User: The target is a ferredoxin from Bacteroidota.

Target sequence: MAKPNPQLISAIERTVLKLQTGAPYEWGHMGACNCGNLAQELTKLTKGEIHQYAMQRHGDWNEQLIDYCPTSGYPMDLMISKMIDAGLSIDDLAHLERLSDQTILRQIPKERRDKMNQNSREDVILYMQTWANLLREKWIENQEISDALRVEKKLNQPALV

Starting binder: NSAQQAFGLRLSVYIFENEFKKAKTPEEKEKVRQEAKAFMEKYGEYMTPVTKELHQKLYKYMN

A model of the two together, with the target as the first chain:
């Protein structure tokens, strides 16, 4: 499971909100799409970032192709790279596609999790909200431990507080 | 929508590669090969040309 951080937690919660508010969702007819919704929230790429990525590859066209999303025009490998930079592993992404992380599923009542369908909007919402809640809980716990250690072992300085 | 679907299909190359490299037993490796083949058969026509090529190359690597 990904390391908790505010950027990832916020992106998951925004994705849940978009799914809850009834935006068009055609998951399930075309395969692996759960990560794409999260990617839109994590990787709000600007035209400047896309342009800079294209220029890094070359000032001229070559045989090395960038795999662009045919609808959005976004470079898909850059989007994946930014998701990894946000703390997601490939395992986290595979689990999101399948709704299969056992640490997350254990928070869901057995009868409900036994019926989980990776192609269901409602089940993706439940899984992702549960995931965000776990990450938030762990983030808070980590901050409390870090604060306690800082107070006990390190000199307090106003510039650091 | 189709942007999210195109992204997920590109991402699946990373997912299958990672699962194959993590697989330790012949049975686990065979399961990944079967899942990747079934995935390509089911969704190949919706992939970009680059994504389709990467899936085909990955499948050769796994065999």
């Amino acid at each position: 499971m990904a390391k908790p951080n505010p950027q990832l937690i916020s992106a998951i919660e925004r994705t849940v909100l978009k799914l809850q508010t009834g935006a068009p969702y055609e998951w399930g007819h075309m395969g692996a799409c759960n990560c794409g919704n999260l990617a839109q929230e994590l990787t709000k790429l600007t035209k400047g970032e896309i342009h800079q990525y294209a220029m890094q590859r070359h000032g001229d066209w070559n045989e090395q192709l960038i795999d662009y999303c045919p609808t959005s025009g976004y470079p898909m490998d850059l989007m994946i790279s930014k998701m990894i930079d946000a703390g997601l592993s490939i395992d986290d992404l595979a689990h999101l596609e399948r709704l299969s992380d056992q640490t997350i599923l254990r928070q869901i009542p057995k009868e409900r999790r036994d019926k989980m369908n990776q192609n269901s909007r409602e089940d993706v919402i439940l899984y992702m909200q549960t995931w965000a809640n776990l990450l938030r809980e762990k983030w808070i716990e980590n901050q409390e431990i870090s604060d306690a250690l800082r107070v006990e072992k390190k000199l307090n300085q106003p510039a650091l507080v | 929508n189709s942007a999210q679907q195109a992204f997920g299909l590109r991402l699946s190359v990373y997912i299958f590669e990672n699962e194959f490299k993590k697989a330790k037993t012949p049975e686990e490796k065979e399961k990944v090969r079967q899942e990747a083949k079934a995935f390509m058969e089911k969704y190949g026509e919706y992939m970009t040309p680059v994504t389709k090529e990467l899936h085909q190359k990955l499948y050769k690597y796994m065999n």

Expert: Every structure and outcome here comes from prediction rather than measurement.

User: Binder Asn18 rests on target Ile90 and hydrogen-bonds to Asp91, while binder Tyr59 has no lasting contact. After N18H/Y59L, how well does the binder bind?

Expert: Less well than before, the prediction suggests, so the starting design remains the current lead. The mutant cannot be placed reliably on the target. Histidine may fit the asparagine's hydrogen bond poorly, but either replacement could be responsible.

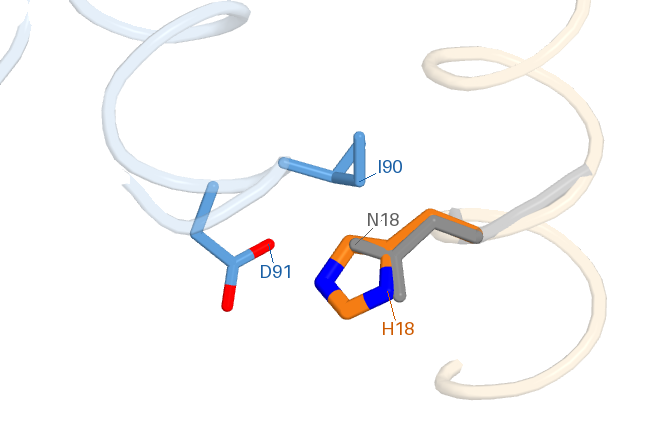
N18H is overlaid on the earlier pose near target Ile90 and Asp91, with the old side chain gray, the new one orange and target residues blue. Throughout, dashed lines are the polar contacts of just the one model drawn; the text goes by what most predictions agree on, which may be fewer bonds.

User: Binder Gln5 touches target Met30 and Cys33. Binder Arg10 lies against target Asp67 and Met76 and forms salt bridges with Asp67 and Asp77. Does Q5N/R10N weaken the interaction?

Expert: Yes, it is predicted to weaken greatly. No dependable pose emerges, but a short, neutral asparagine cannot reproduce arginine's salt bridges, which is a plausible cause.

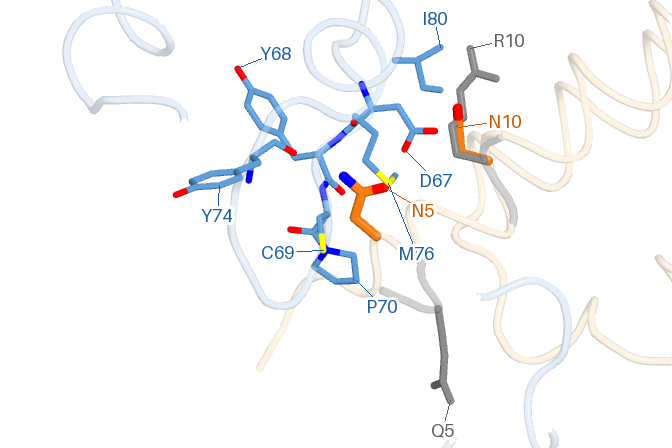
Q5N/R10N is overlaid on the earlier pose near target Asp67, Pro70 and Met76.

User: Binder Gln4 touches target Gly36, Asn37 and Gln40, hydrogen-bonding to the last, and binder Glu19 pairs with target Arg98. Does Q4N/E19D improve binding?

Expert: Yes, predicted binding improves greatly, and this mutant becomes the current lead. Asn4 sits on target Gly36, and Asp19 keeps the salt bridge. Binder Gln5 and Phe39 lose contact with target Cys33 and Ala32, respectively. Both replacements shorten a side chain while preserving its chemistry, perhaps letting the first helix settle better, though the contacts show no clear gain.

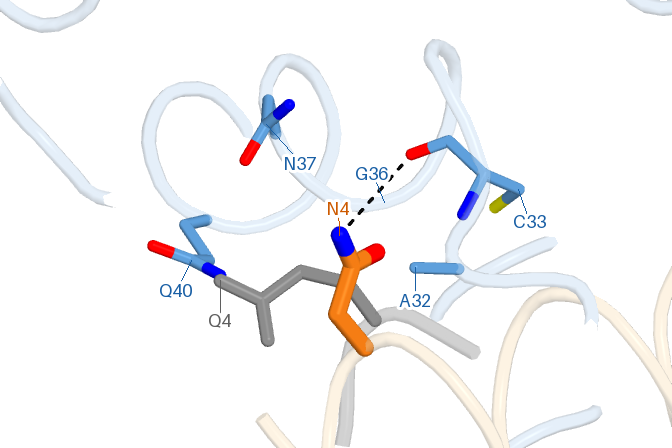
Q4N is shown with target Gly36, Asn37 and Gln40.

User: Binder Ala6 lies against target Pro70 and Met76, while binder Lys57 has no regular partner. After A6V/K57M, does the binder bind more or less avidly?

Expert: Much less avidly, according to the prediction. Val6 touches the same residues, but the binder shifts, and target Asp67 loses its salt bridge to binder Arg10 and its hydrogen bond to binder Thr48. The branched valine may be too bulky here.

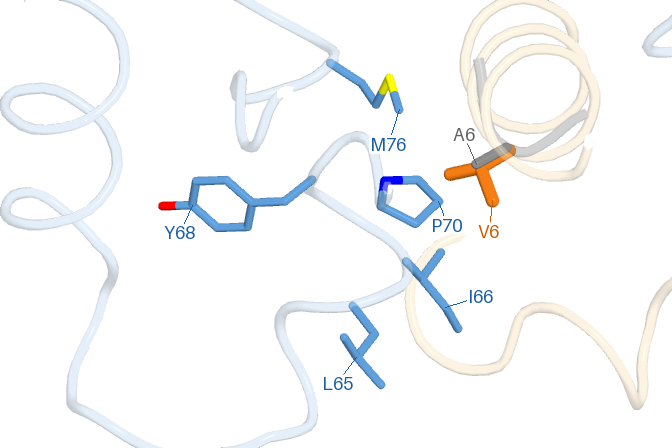
A6V is shown with target Pro70 and Met76.

User: Binder Leu11 contacts target Cys35, Ile80 and Leu93, and binder Ile15 contacts target Ala94. Suppose L11M/I15Q were present. Would this be a poorer binder?

Expert: Yes, a poorer one is predicted. Met11 leaves target Cys35 and extends to Ile84, Leu88, Ser89 and Ile90, while Gln15 moves to Ile90. The pose changes, and binder residues 3, 4 and 6 lose contacts. The new side chains may draw the helix out of its seat.

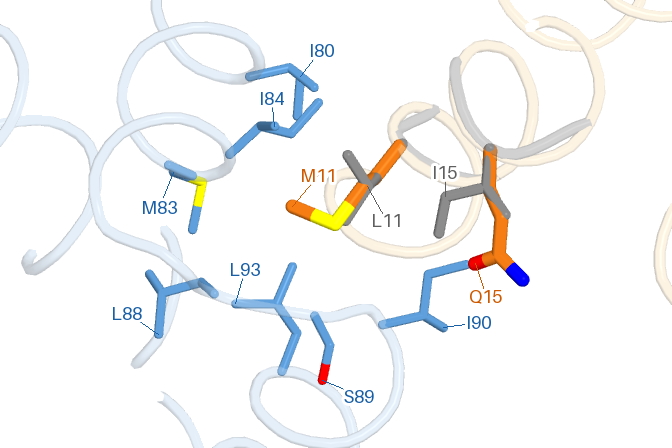
L11M/I15Q is shown near target Ile80, Ile90 and Leu93, with the old binder overlaid on the new pose.

User: Binder Asn1 grazes target Glu26, and binder Ala3 rests on target Thr71. After N1Q/A3P, how well does it bind?

Expert: About as well as before, by prediction, so the current lead stays. Gln1 finds no lasting partner, and Pro3 still meets Thr71. Proline is often tolerated in a helix's first turn, which may apply here.

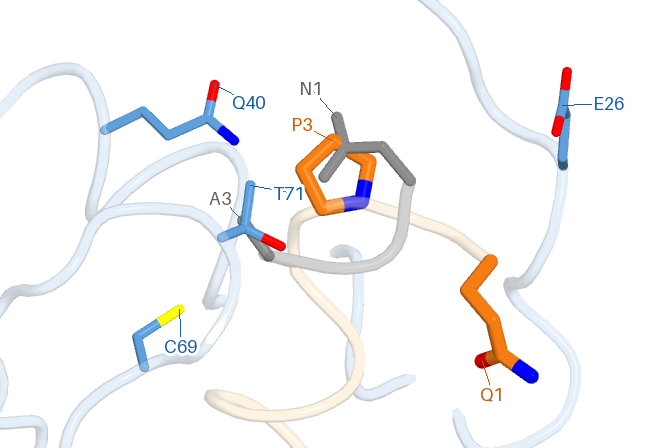
N1Q/A3P is shown with target Glu26 and Thr71.

User: Binder Arg10 bridges target Asp67 and Asp77, and binder Thr51, in the third helix, hydrogen-bonds to that same Asp67. Does R10E/T51F weaken the interaction?

Expert: Yes, the computed interaction is far weaker, and the binding geometry is uncertain. Glutamate probably repels the aspartates, while phenylalanine puts a large ring where a hydroxyl served Asp67.

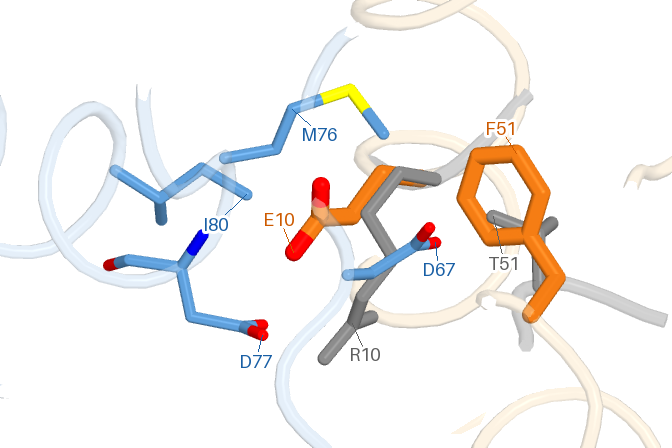
R10E/T51F is overlaid on the earlier pose near target Asp67, Met76 and Asp77.

User: Binder Asn1 only brushes target Glu26, and binder Tyr61 makes no consistent contact. Does N1S/Y61K improve binding?

Expert: Yes, it is predicted to, and both replacements join the current lead. Ser1 hydrogen-bonds to Glu26, while Lys61 has no regular partner. Target Asp67 gains packing from binder Thr48 but loses a backbone hydrogen bond with binder Thr51. The serine may secure the binder's tip, though its effect is not separated from the lysine's.

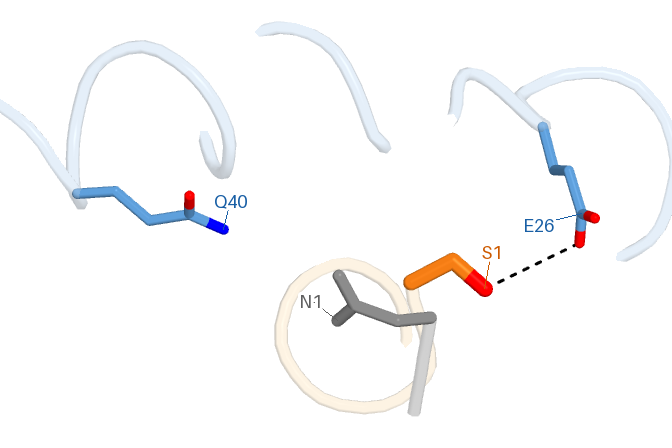
N1S is shown with target Glu26 and Gln40.

User: Binder Phe7 nestles among target Cys35, Gly36, Ala39, Met76, Met79, Ile80 and Met83, while binder Leu54 lacks a stable contact. After F7L/L54M, is binding more or less avid?

Expert: Less avid, as modelled. Leu7 reaches only Met76, Met79 and Ile80, and Met54 adds no contact. Binder Thr51 also loses its hydrogen bond to target Asp67. Leucine probably underfills the pocket that the ring occupies.

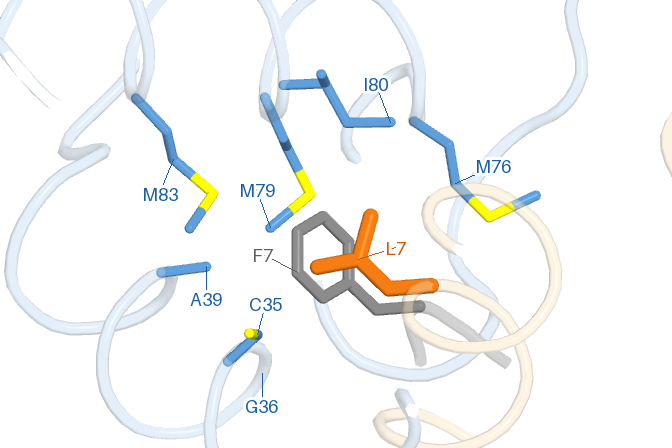
F7L is shown with target Cys35, Met76, Met79 and Ile80.

User: Binder Ala3 touches target Thr71, and binder Asp19 pairs with target Arg98. Suppose A3K/D19S were present. Would the binder become poorer?

Expert: No, it is expected to be about as good, and the current lead is unchanged. Lys3 stays on Thr71 and adds a backbone hydrogen bond, Ser19 gives up the salt bridge, and binder Phe7 loses target Cys35. Either that bridge matters little or the gains and losses cancel.

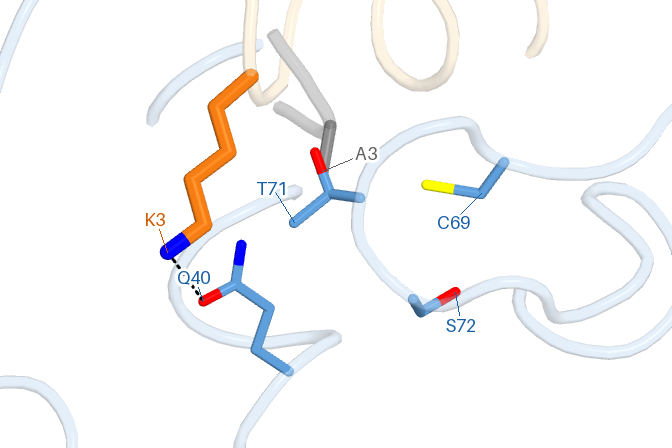
A3K is shown with target Thr71 and Ser72.

User: Binder Phe7 occupies its nonpolar pocket, and binder Tyr43, in the second helix, leans on target Met30. After F7Y/Y43M, how well does it bind?

Expert: Far less well, the prediction says. Tyr7 retains only target Gly36, Met76 and Met79, and Met43 makes no lasting contact. The pocket may accommodate a polar hydroxyl poorly, and losing the ring against Met30 could add to the cost.

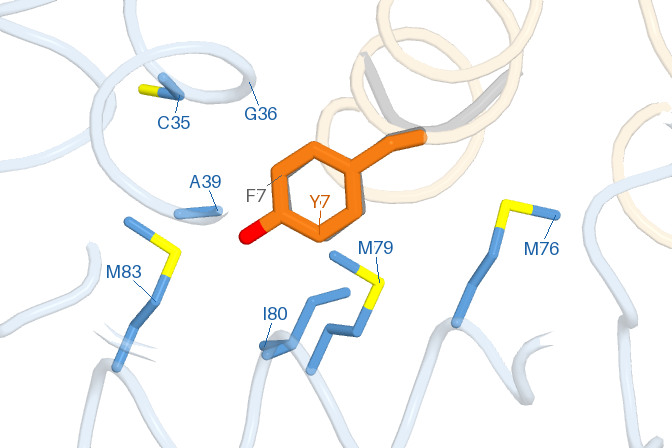
F7Y is shown with target Gly36, Met76, Met79 and Met83.

User: Binder Ser2 lightly touches target Thr71, while binder Asn18 meets target Ile90 and hydrogen-bonds to Asp91. Does S2K/N18Y weaken the interaction?

Expert: Yes, the modelled interaction weakens. Lys2 still only grazes Thr71, and Tyr18 keeps both partners while also lying against Asp91. Binder Lys22 loses its packing on that aspartate, as does binder Thr48 on target Asp67. With histidine also appearing in a poorer mutant, position 18 may lack room for a ring.

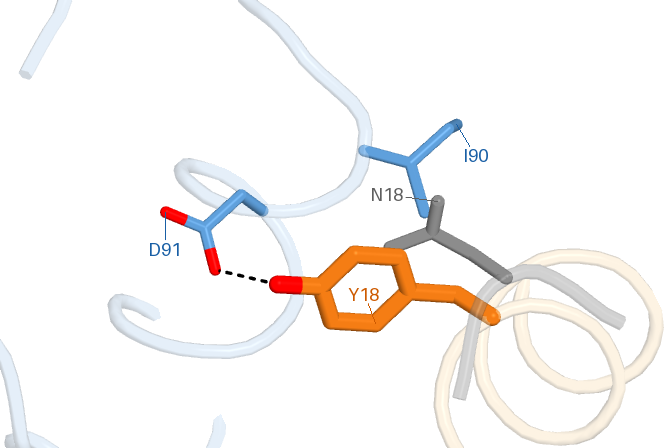
N18Y is shown with target Ile90 and Asp91.

User: Binder Arg10 engages target Asp67, Met76 and Asp77, whereas binder Lys57 has no settled contact. Does R10A/K57R improve binding?

Expert: No, it makes predicted binding much worse. Ala10 keeps only Met76, and Arg57 reaches target Leu65. Mutants with asparagine, glutamate or alanine at position 10 all fall sharply, which points to the salt bridges, although each carries a second replacement.

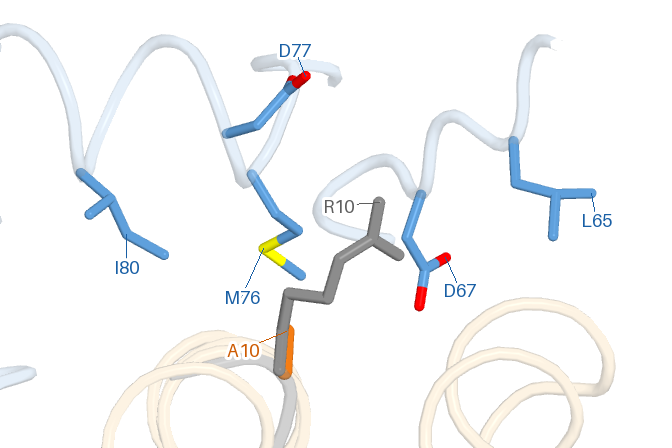
R10A is shown with target Asp67, Met76 and Asp77.

User: Binder Gln5 now just skims target Met30, and binder Thr51 hydrogen-bonds to target Asp67. After Q5V/T51I, does it bind more or less avidly?

Expert: Far less avidly, by prediction. Val5 contacts target Gly31. Ile51 touches Asp67 without a hydrogen bond, and binder Arg10 loses its hold on that aspartate. A nonpolar group in place of the hydroxyl probably disrupts the network around this charge.

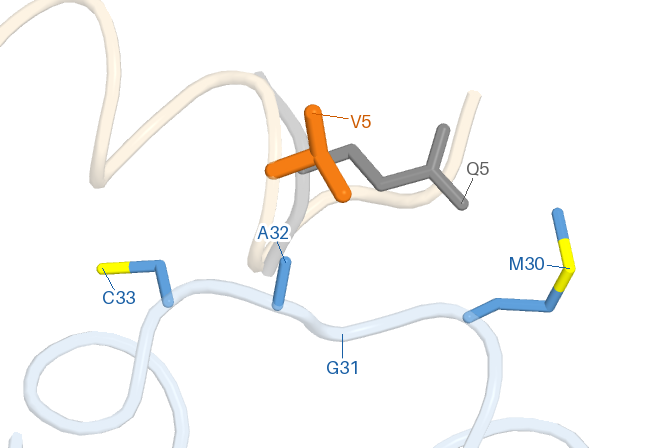
Q5V is shown with target Met30 and Gly31.

User: Neither binder Phe16, in the first helix, nor Glu53, in the third, consistently touches the target. Suppose F16Y/E53L were present. Would this be a poorer binder?

Expert: No, a better one is predicted, and it becomes the current lead. Tyr16 stays off the interface, and Leu53 brushes target Leu65. Binder Thr48 moves its packing from target Asp67 to Pro70, and binder Thr51 regains its backbone hydrogen bond to Asp67. Removing a negative charge near this acidic region may help, but the contacts do not settle the cause.

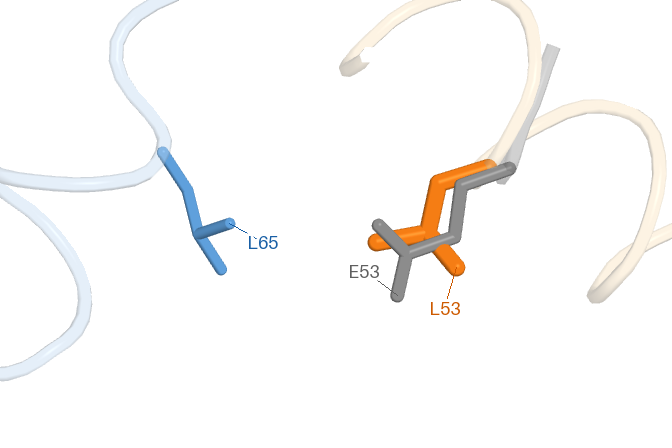
E53L is shown with target Leu65.

User: In the current lead, Asn4 touches target Cys33 and Gly36 and hydrogen-bonds to Asn37 and Gln40. Binder Phe39 rests on target Met30. After N4M/F39L, how well does it bind?

Expert: Predicted binding is about the same, so neither replacement is kept. Met4 lies against Cys33, Gly36 and Asn37 without hydrogen bonds, and Leu39 retains Met30. Binder Glu35 gains a salt bridge to target Arg98, while binder Ser2 and Thr51 each lose a hydrogen bond. These changes may offset one another.

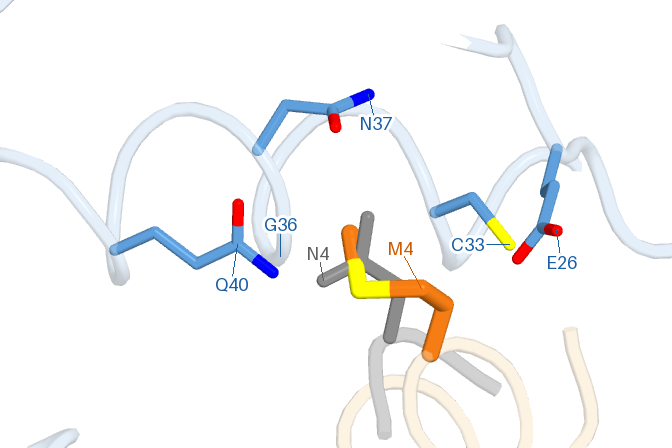
N4M is shown with target Cys33, Gly36, Asn37 and Gln40.

User: Binder Tyr14 hydrogen-bonds to target Asp77 and lies on Ile80 and Ile90. Binder Thr48, in a loop, hydrogen-bonds to target Asp67 and touches Pro70. Does Y14F/T48H weaken the interaction?

Expert: Yes, severely in the prediction, which yields no trustworthy placement. Phenylalanine lacks the hydroxyl that serves Asp77, and histidine may fit poorly beside Asp67, so both acidic sites could suffer.

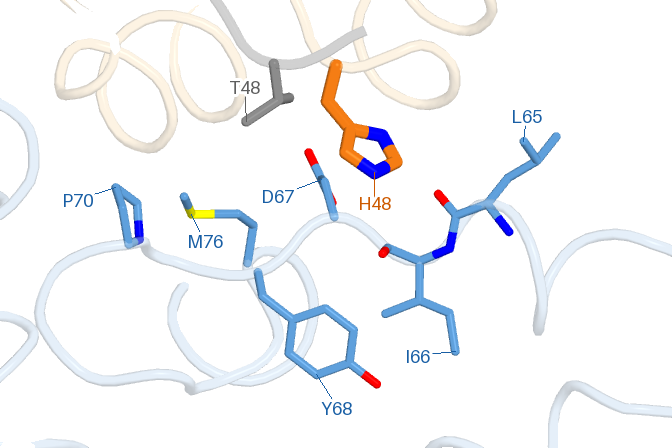
T48H is overlaid on the earlier pose near target Asp67 and Pro70.

User: Which design is best overall?

Expert: The one carrying N1S/Q4N/F16Y/E19D/E53L/Y61K. It is predicted to bind far better than the start, with a confidently modelled interface.

Its sequence is: SSANQAFGLRLSVYIYENDFKKAKTPEEKEKVRQEAKAFMEKYGEYMTPVTKLLHQKLYKKMN

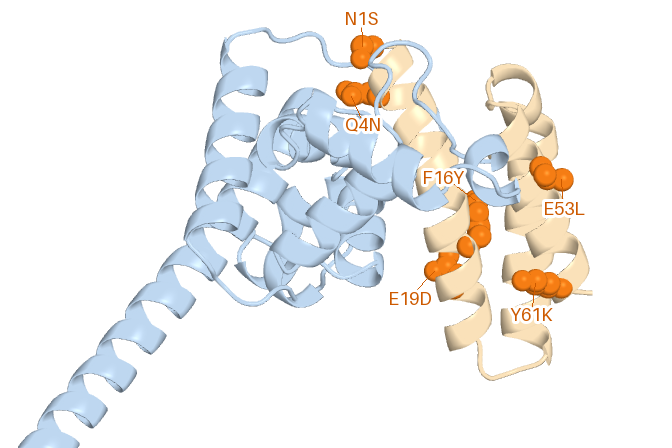
The final complex shows the target in pale blue and the binder in pale orange, with side chains that differ from the start as orange spheres.

User: What does this target want from a binder?

Expert: The predictions favor a helix that fills a nonpolar pocket while satisfying the aspartates beside it. Because replacements come in pairs, individual roles are inferred. Binder Phe7 suits the pocket around target Met76, Met79 and Ile80, with binder Leu11 and Ile15 extending the nonpolar face and a small Ala6 against target Pro70. Binder Arg10 bridges target Asp67 and Asp77, supported by the hydroxyls of binder Tyr14, Thr48 and Thr51.

At the edges, the predictions favor compact polar binder residues, namely Ser1, Asn4, Asn18 and Asp19, although positions 3, 4, 19 and 39 appear tolerant. They argue against removing or reversing the charge at 10, shrinking the ring at 7 or making it polar, adding bulk at 6 or 18, and taking away the hydroxyls that face the target's aspartates.